# Antibody variants against a MerR HTH family regulatory protein

The target is a MerR HTH family regulatory protein: MGLEGKAGEVAGPDARLVPTGLAALAAGVSAATIRKWASRGKIKRFGTPRRALYDLNELMLLIDDEGASR

The starting antibody Fv, with VH and VL each numbered sequentially: VH: QITLKESGPTLVKPTQTLTLTCTFSGFSLSTDIVAVSWIRQPPGKALEWLASIYYFGLVLNNPSLKSRLTVTKDTSKNQVVLTMTNMDPVDTATYYCARENLDPTPDDDFLIWGQGTLVTVSS VL: DIQMTQSPSSLSTSVGDRVTITCRASQDVYNQLAWYQQKPGKAPKLLIYAADSLGSGVASRFSGSGSGTDFTFTISSLQPEDVATYFCQQEEDFPYTFGQGTKLEIK

The two are predicted to dock like this:
Amino acid sequence: MGLEGKAGEVAGPDARLVPTGLAALAAGVSAATIRKWASRGKIKRFGTPRRALYDLNELMLLIDDEGASR
Amino acid sequence: QITLKESGPTLVKPTQTLTLTCTFSGFSLSTDIVAVSWIRQPPGKALEWLASIYYFGLVLNNPSLKSRLTVTKDTSKNQVVLTMTNMDPVDTATYYCARENLDPTPDDDFLIWGQGTLVTVSS
Amino acid sequence: DIQMTQSPSSLSTSVGDRVTITCRASQDVYNQLAWYQQKPGKAPKLLIYAADSLGSGVASRFSGSGSGTDFTFTISSLQPEDVATYFCQQEEDFPYTFGQGTKLEIK
Repeated sequence: MGLEGKAGEVAGPDARLVPTGLAALAAGVSAATIRKWASRGKIKRFGTPRRALYDLNELMLLIDDEGASR
Repeated sequence: QITLKESGPTLVKPTQTLTLTCTFSGFSLSTDIVAVSWIRQPPGKALEWLASIYYFGLVLNNPSLKSRLTVTKDTSKNQVVLTMTNMDPVDTATYYCARENLDPTPDDDFLIWGQGTLVTVSS
Repeated sequence: DIQMTQSPSSLSTSVGDRVTITCRASQDVYNQLAWYQQKPGKAPKLLIYAADSLGSGVASRFSGSGSGTDFTFTISSLQPEDVATYFCQQEEDFPYTFGQGTKLEIK
């Protein structure tokens, strides 16, 4: 029931779609963390039910928000 | 019809810099949702991923080789260039480029390989 | 890095036999595992992706199963043209890594 298996998610025309491993590298986290963020709705999962893709633009915005400090 | 072909020197000496070119057709590394990767295989050993360059310009290098690798693209020529510095006999391998299809609704195999080129590093 | 360990390193069997090759990942790769066939002097060819999905144009005698850390590749009935080296690759986490390969020969 989670985000895995959601077919047909449509990325915007400027999306920078990357597989889980690259998303993890770009975000400075583990691939497990990327999957956790997707399952919690913090980022959208794209691609096919068998192969996840993530939008690097969305990911970088999430990191900026979470990395904002006092 | 997607094809990729690696070209460059087949023999280099230790400490020299290797430059390999991947020339491809059947896709665009600027308008298609794709990546081009470099992978090598030492004789009789496992394949090793070296680097990938994405349609939006991002380059990823294998951390174990990070300081030695540079990858660039020339989308007008349908080419990706790998440069690897300070070559050593242990870098003797067949070098491949490959295209990864990142389209969310793919209509072909998501990974297509070039034929490979053997690079021997010896004095 | 995620280590991929294949077993066996080599295998010699007869036409018509069932072939089984295993691959273990050092940590969870979910279903993000591919199997490749490589013949001497040729580029690798994708056979199985996402652990159990058949690649385009690949014969139905090839199959894959497993998830997490333990994966199996099977040829249901070995054919002469299946002589090759077979290897797994994980695509879950950076850097992507490959098994050392299993050389398959016919007796």

Every structure and binding outcome here comes from a computed prediction, and none is measured.

## VH leucine 60 to lysine

VH Leu60 rests against the target's Leu22 and Leu25. Can lysine take its place?

Predicted binding is weaker, so the starting design remains the current lead. The variant cannot be placed reliably on the target, but a charge probably suits these nonpolar leucines poorly.

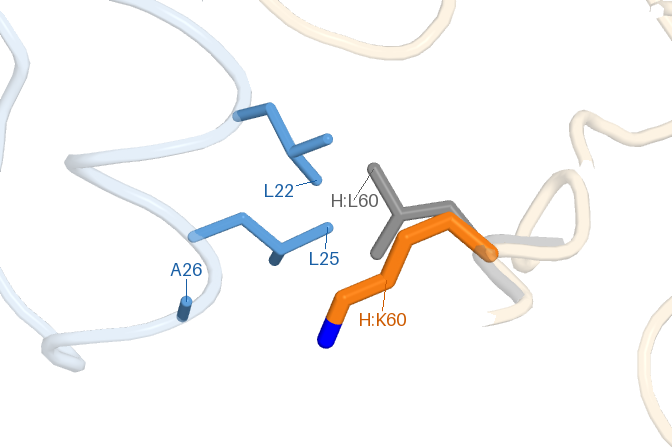
VH leucine 60 (gray) to lysine (orange), with target Leu22, Leu25 and Ala26 in blue. Only one of the repeated predictions is pictured each time, with dashes for its possible hydrogen bonds; the text counts only contacts that most of the models share.

## VH aspartate 103 to tyrosine

VH Asp103 only grazes target Leu53. What happens with tyrosine here?

The mutation is predicted to boost binding, and this design becomes the current lead. Tyr103 lies against target Leu17, Gly47 and Leu53 and hydrogen-bonds to the Gly47 backbone. VH Tyr54 also gains contact with target Pro19, and VH Leu102 with target Leu53. The ring seems to cover nonpolar surface that the short, charged aspartate cannot.

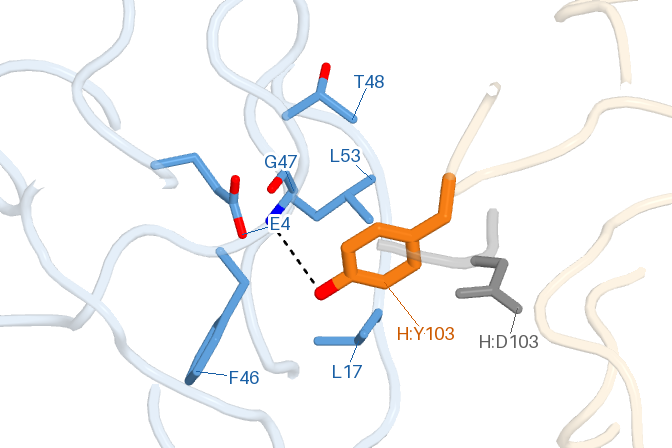
VH aspartate 103 to tyrosine, with target Leu17, Gly47 and Leu53.

## VH isoleucine 33 to leucine

VH Ile33 brushes target Leu17. Does its isomer leucine behave differently?

Predicted binding is about the same, and the current lead keeps isoleucine. Leu33 has no lasting target contact, suggesting that the original touch contributes little.

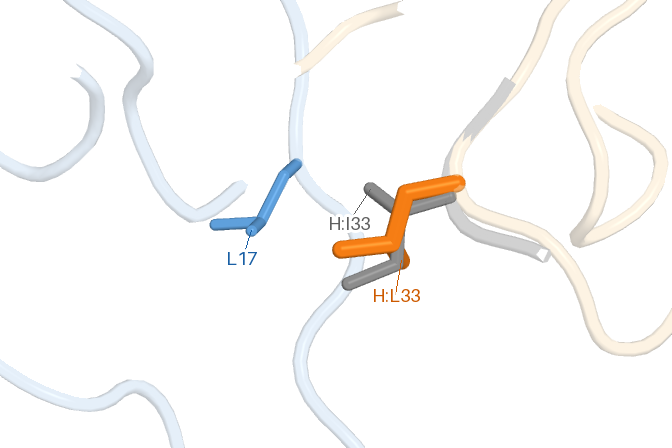
VH isoleucine 33 to leucine, with target Leu17.

## VH leucine 102 to valine

VH Leu102 sits against target Leu53. How does the shorter valine fare?

Predicted affinity is lower, so leucine stays. Val102 still meets Leu53, but VH Tyr54 loses target Val18, and VH Tyr103 loses its hydrogen bond to target Gly47. Leucine's reach may help seat these rings.

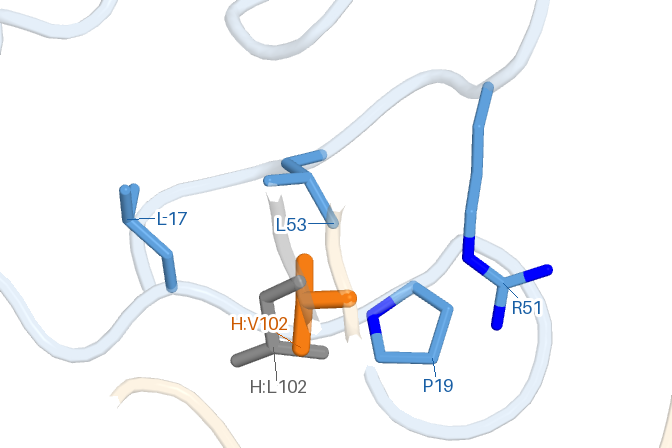
VH leucine 102 to valine, with target Leu17, Pro19, Arg51 and Leu53.

## VH tyrosine 55 to asparagine

VH Tyr55 hydrogen-bonds to the target backbone at Ala15 and Leu17. Can asparagine, also polar, do this job?

The mutation is predicted to be damaging and is dropped. Asn55 makes no stable contact with the target, probably because it is too short to reach that backbone.

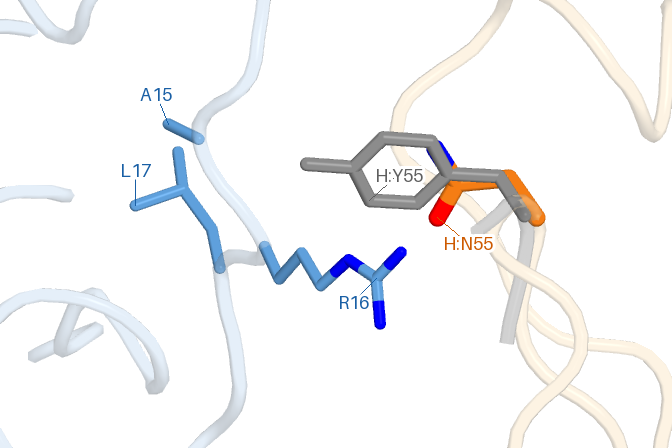
VH tyrosine 55 to asparagine, with target Ala15, Arg16 and Leu17.

## VL tyrosine 96 to aspartate

VL Tyr96 lightly touches target Pro19 and Leu22. What does a small acidic residue do here?

It is predicted to be tolerated, though it is not carried forward. Asp96 holds no target contact, and VH Phe110 comes off target Arg51. The tyrosine apparently adds little in this design.

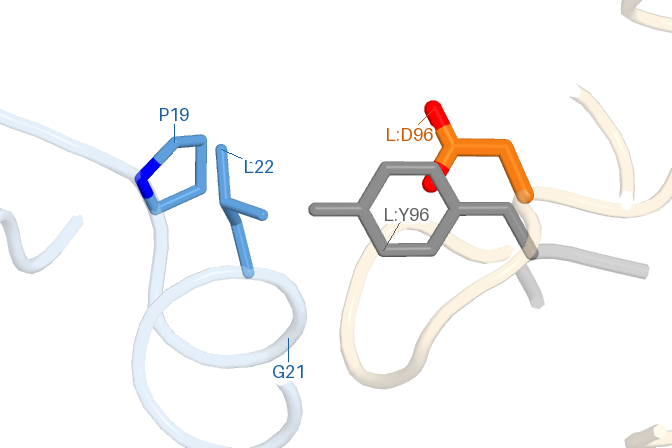
VL tyrosine 96 to aspartate, with target Pro19, Gly21 and Leu22.

## VL tyrosine 30 to methionine

VL Tyr30 lies against target Arg35. Does trading the ring for methionine matter?

Predicted affinity hardly moves, and the current lead stands. Met30 also rests on Arg35, so an aromatic ring appears unnecessary for this contact.

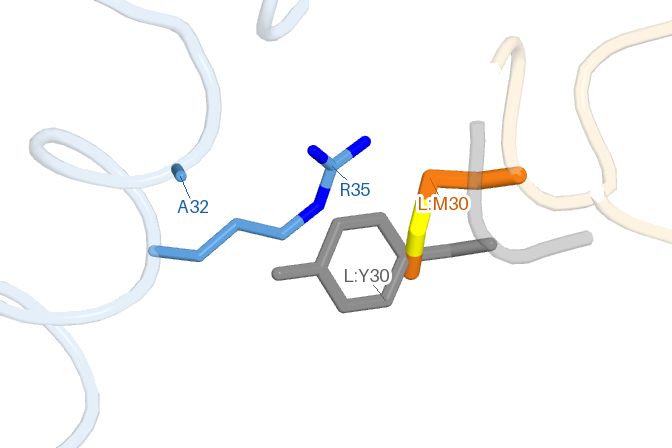
VL tyrosine 30 to methionine, with target Ala32 and Arg35.

## VL phenylalanine 94 to tryptophan

In the current lead, VL Phe94 contacts target Gly21, Leu22 and Leu25. What comes of enlarging it to tryptophan?

Predicted binding is similar, and phenylalanine is retained. Trp94 packs only against Leu22, which suggests that the other contacts are dispensable or that the larger ring compensates.

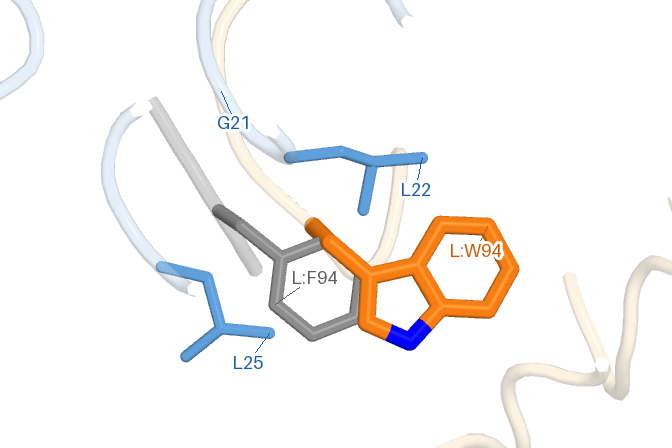
VL phenylalanine 94 to tryptophan, with target Gly21, Leu22 and Leu25.

## VH tyrosine 54 to asparagine

VH Tyr54 covers target Val18, Pro19 and Leu22. How does asparagine compare?

This design is predicted to bind more weakly and is set aside. Asn54 has no persistent contact, and the antibody shifts on the target. VH Tyr55 and Tyr103 lose their hydrogen bonds to target Ala15 and Gly47, respectively, while VH Leu102 leaves target Leu53. The ring likely anchors the surrounding interface on this nonpolar patch.

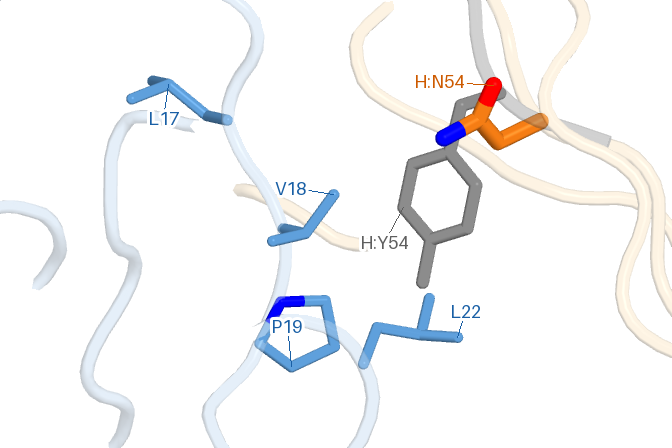
VH tyrosine 54 to asparagine, with target Val18, Pro19 and Leu22.

## VH tyrosine 103 to glutamate

VH Tyr103 touches target Leu17, Gly47 and Leu53 and hydrogen-bonds to the Gly47 backbone. What if it becomes glutamate?

The mutation is predicted to diminish binding, so tyrosine remains. Glu103 trades those contacts for a backbone hydrogen bond with target Arg51. VH Tyr54 also loses target Pro19, and VH Leu102 loses target Leu53. Like aspartate, glutamate seems a poor match for the leucine surface.

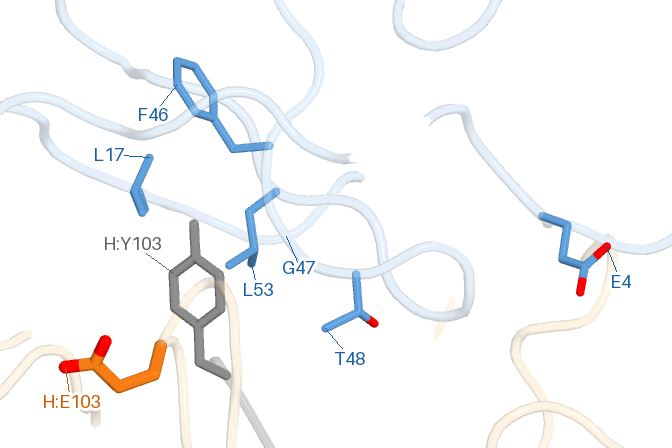
VH tyrosine 103 to glutamate, with target Leu17, Gly47 and Leu53.

## VH proline 104 to histidine

In the current lead, VH Pro104 just reaches target Thr48. Does histidine make a difference?

Predicted binding is essentially unchanged, and proline stays. His104 likewise only skims Thr48, so it probably adds little to the interface.

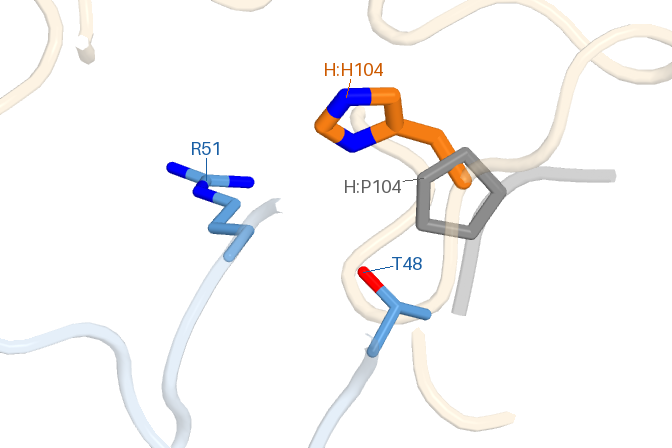
VH proline 104 to histidine, with target Thr48 and Arg51.

## VH leucine 111 to methionine

VH Leu111 has no sustained contact with the target. What effect does methionine have?

It is predicted to be advantageous and joins VH Tyr103 in the current lead. Met111 has no sustained contact either. Elsewhere, VH Leu58 gains target Leu22 and VL Phe94 loses target Leu25, but the same changes accompany VH His104 without benefit. The contacts do not explain this result.

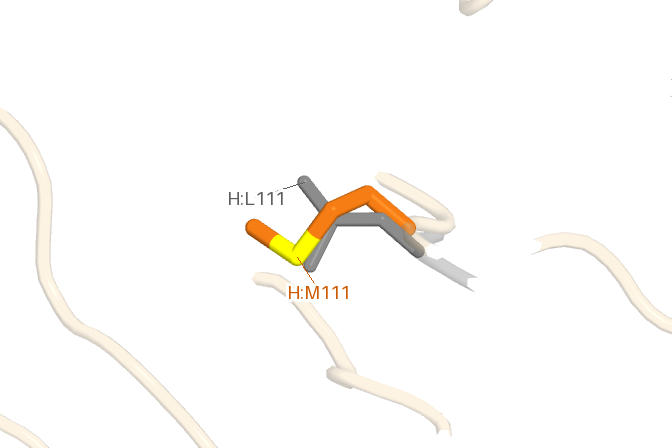
VH leucine 111 to methionine, with no target residue near enough to draw.

## VL aspartate 93 to glycine

VL Asp93 makes glancing contact with target Gly21. What happens when glycine removes the side chain?

The mutation is predicted to be tolerated but is not adopted. Gly93 keeps the same faint contact, implying that the acidic side chain does little for the interface.

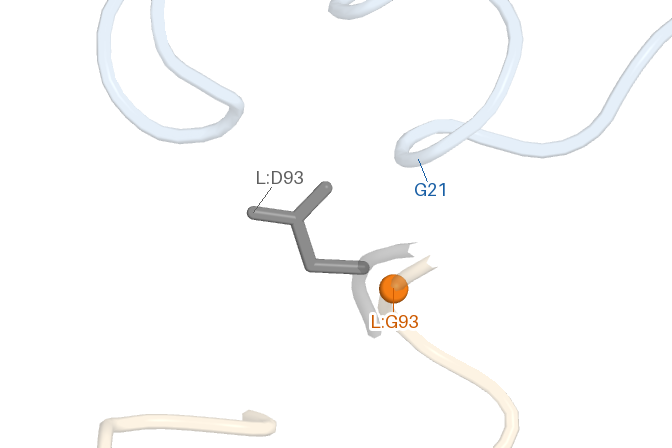
VL aspartate 93 to glycine, with target Gly21.

## VH tyrosine 54 to arginine

VH Tyr54 still rests on target Val18, Pro19 and Leu22. Can the long side chain of arginine substitute?

Predicted binding is far weaker, and tyrosine is kept. No reliable bound arrangement emerges, so the new contacts are unknown. Together with the asparagine result, this suggests that the patch prefers a broad, largely nonpolar ring and accommodates a positive charge badly.

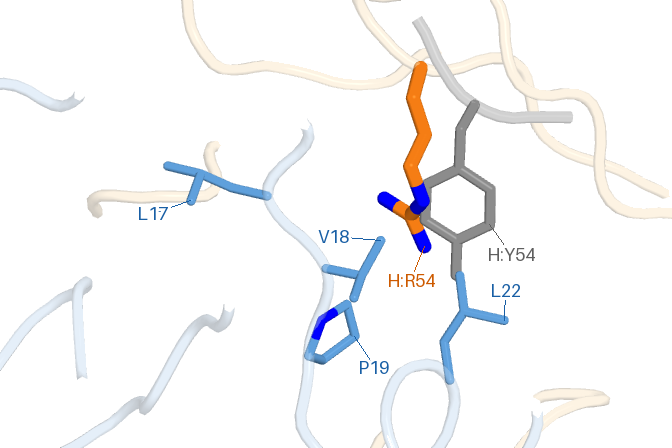
VH tyrosine 54 to arginine, with target Val18, Pro19 and Leu22.

## VL asparagine 31 to glutamine

VL Asn31 grazes target Arg50. Does the longer glutamine change anything?

Predicted affinity stays about level, leaving the current lead in place. Gln31 still only grazes Arg50, and a salt bridge that appears between VL Glu91 and target Arg51 brings no evident net gain.

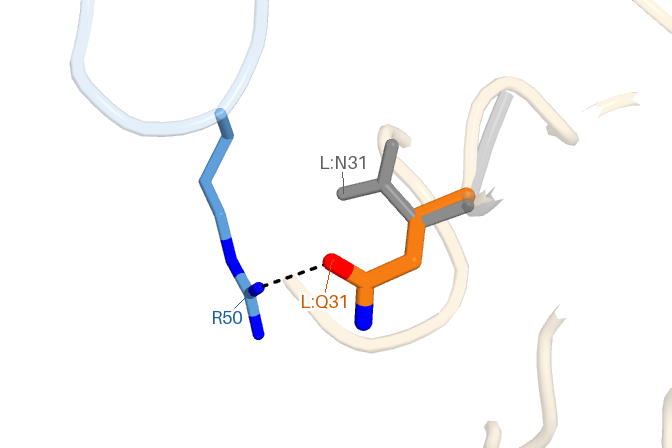
VL asparagine 31 to glutamine, with target Arg50.

## VH proline 104 to tryptophan

In the current lead, VH Pro104 sits against target Arg51. How does tryptophan fare here?

Predicted affinity is lower, and the mutation is discarded. Trp104 settles on target Thr48, while VH Tyr103 loses its packing against target Gly47 and Leu53 and its Gly47 hydrogen bond. Since histidine is tolerated, the likely cause is tryptophan's bulk displacing its neighbor, more than the loss of proline.

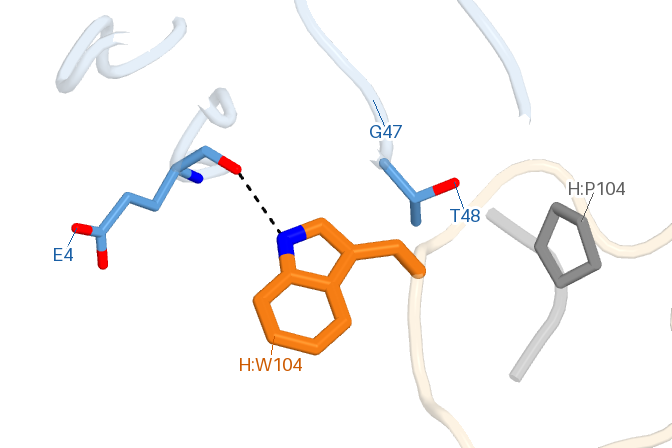
VH proline 104 to tryptophan, with the old binder overlaid on the new pose beside target Glu4, Gly47 and Thr48.

## VL glutamate 91 to leucine

VL Glu91 has only marginal contact with target Arg51 in the current lead. What follows from replacing the acid with leucine?

This design is predicted to bind more tightly and becomes the current lead. Leu91 forms a backbone hydrogen bond with Arg51, and VL Gln32 now packs against that arginine. Leucine may help Arg51 settle while avoiding the cost of burying a poorly paired charge.

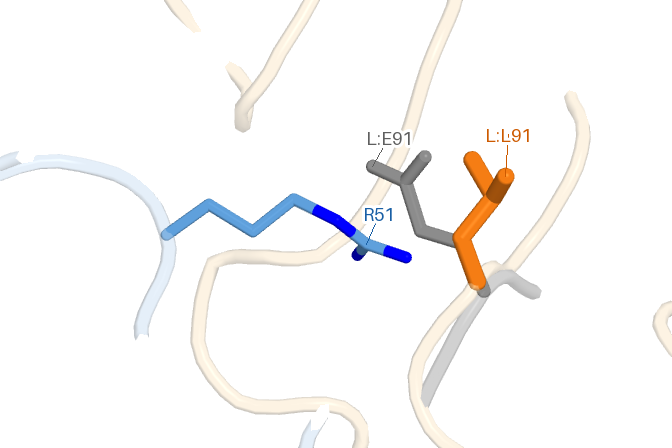
VL glutamate 91 to leucine, with target Arg51.

## The design with VH Tyr103, VH Met111 and VL Leu91

The best design of the series combines VH aspartate 103 to tyrosine, VH leucine 111 to methionine and VL glutamate 91 to leucine. Its predicted binding is far stronger than the starting design's, and its interface is modeled with confidence.

Its sequence: VH: QITLKESGPTLVKPTQTLTLTCTFSGFSLSTDIVAVSWIRQPPGKALEWLASIYYFGLVLNNPSLKSRLTVTKDTSKNQVVLTMTNMDPVDTATYYCARENLYPTPDDDFMIWGQGTLVTVSS VL: DIQMTQSPSSLSTSVGDRVTITCRASQDVYNQLAWYQQKPGKAPKLLIYAADSLGSGVASRFSGSGSGTDFTFTISSLQPEDVATYFCQQLEDFPYTFGQGTKLEIK

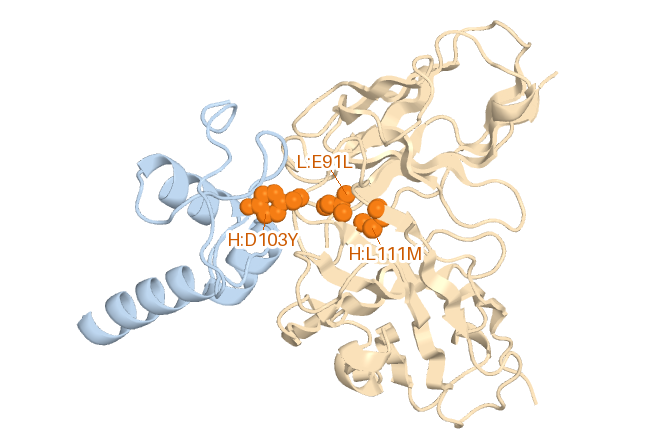
The whole final complex, with the target pale blue, the binder pale orange and the side chains that differ from the start as orange spheres.

## What this target wants from a binder

The predictions favor aromatic and nonpolar VH side chains over the target's hydrophobic surface. VH Tyr54 covers target Val18, Pro19 and Leu22, VH Leu60 meets target Leu22 and Leu25, and VH Leu102 and Tyr103 share target Leu53. Tyrosine also suits positions that reach the target backbone: VH Tyr55 bonds to Ala15 and Leu17, and VH Tyr103 to Gly47.

Around target Arg51, the predictions prefer leucine to glutamate at VL 91, so a nearby arginine does not always call for an acid. The final model does pair VH Glu100, VL Asp52 and VL Glu92 with target Arg51, Arg50 and Arg35, respectively, though no design tests these salt bridges. Methionine is favored at VH 111 for reasons that remain unclear, while VH 33 and VL 30, 31, 93, 94 and 96 each tolerate the one substitution tried.

The predictions argue against arginine at VH 54, lysine at VH 60 and acids at VH 103, all of which bring charge to nonpolar surface. They also disfavor the shorter asparagine at VH 54 or 55, valine at VH 102, and the bulk of tryptophan at VH 104.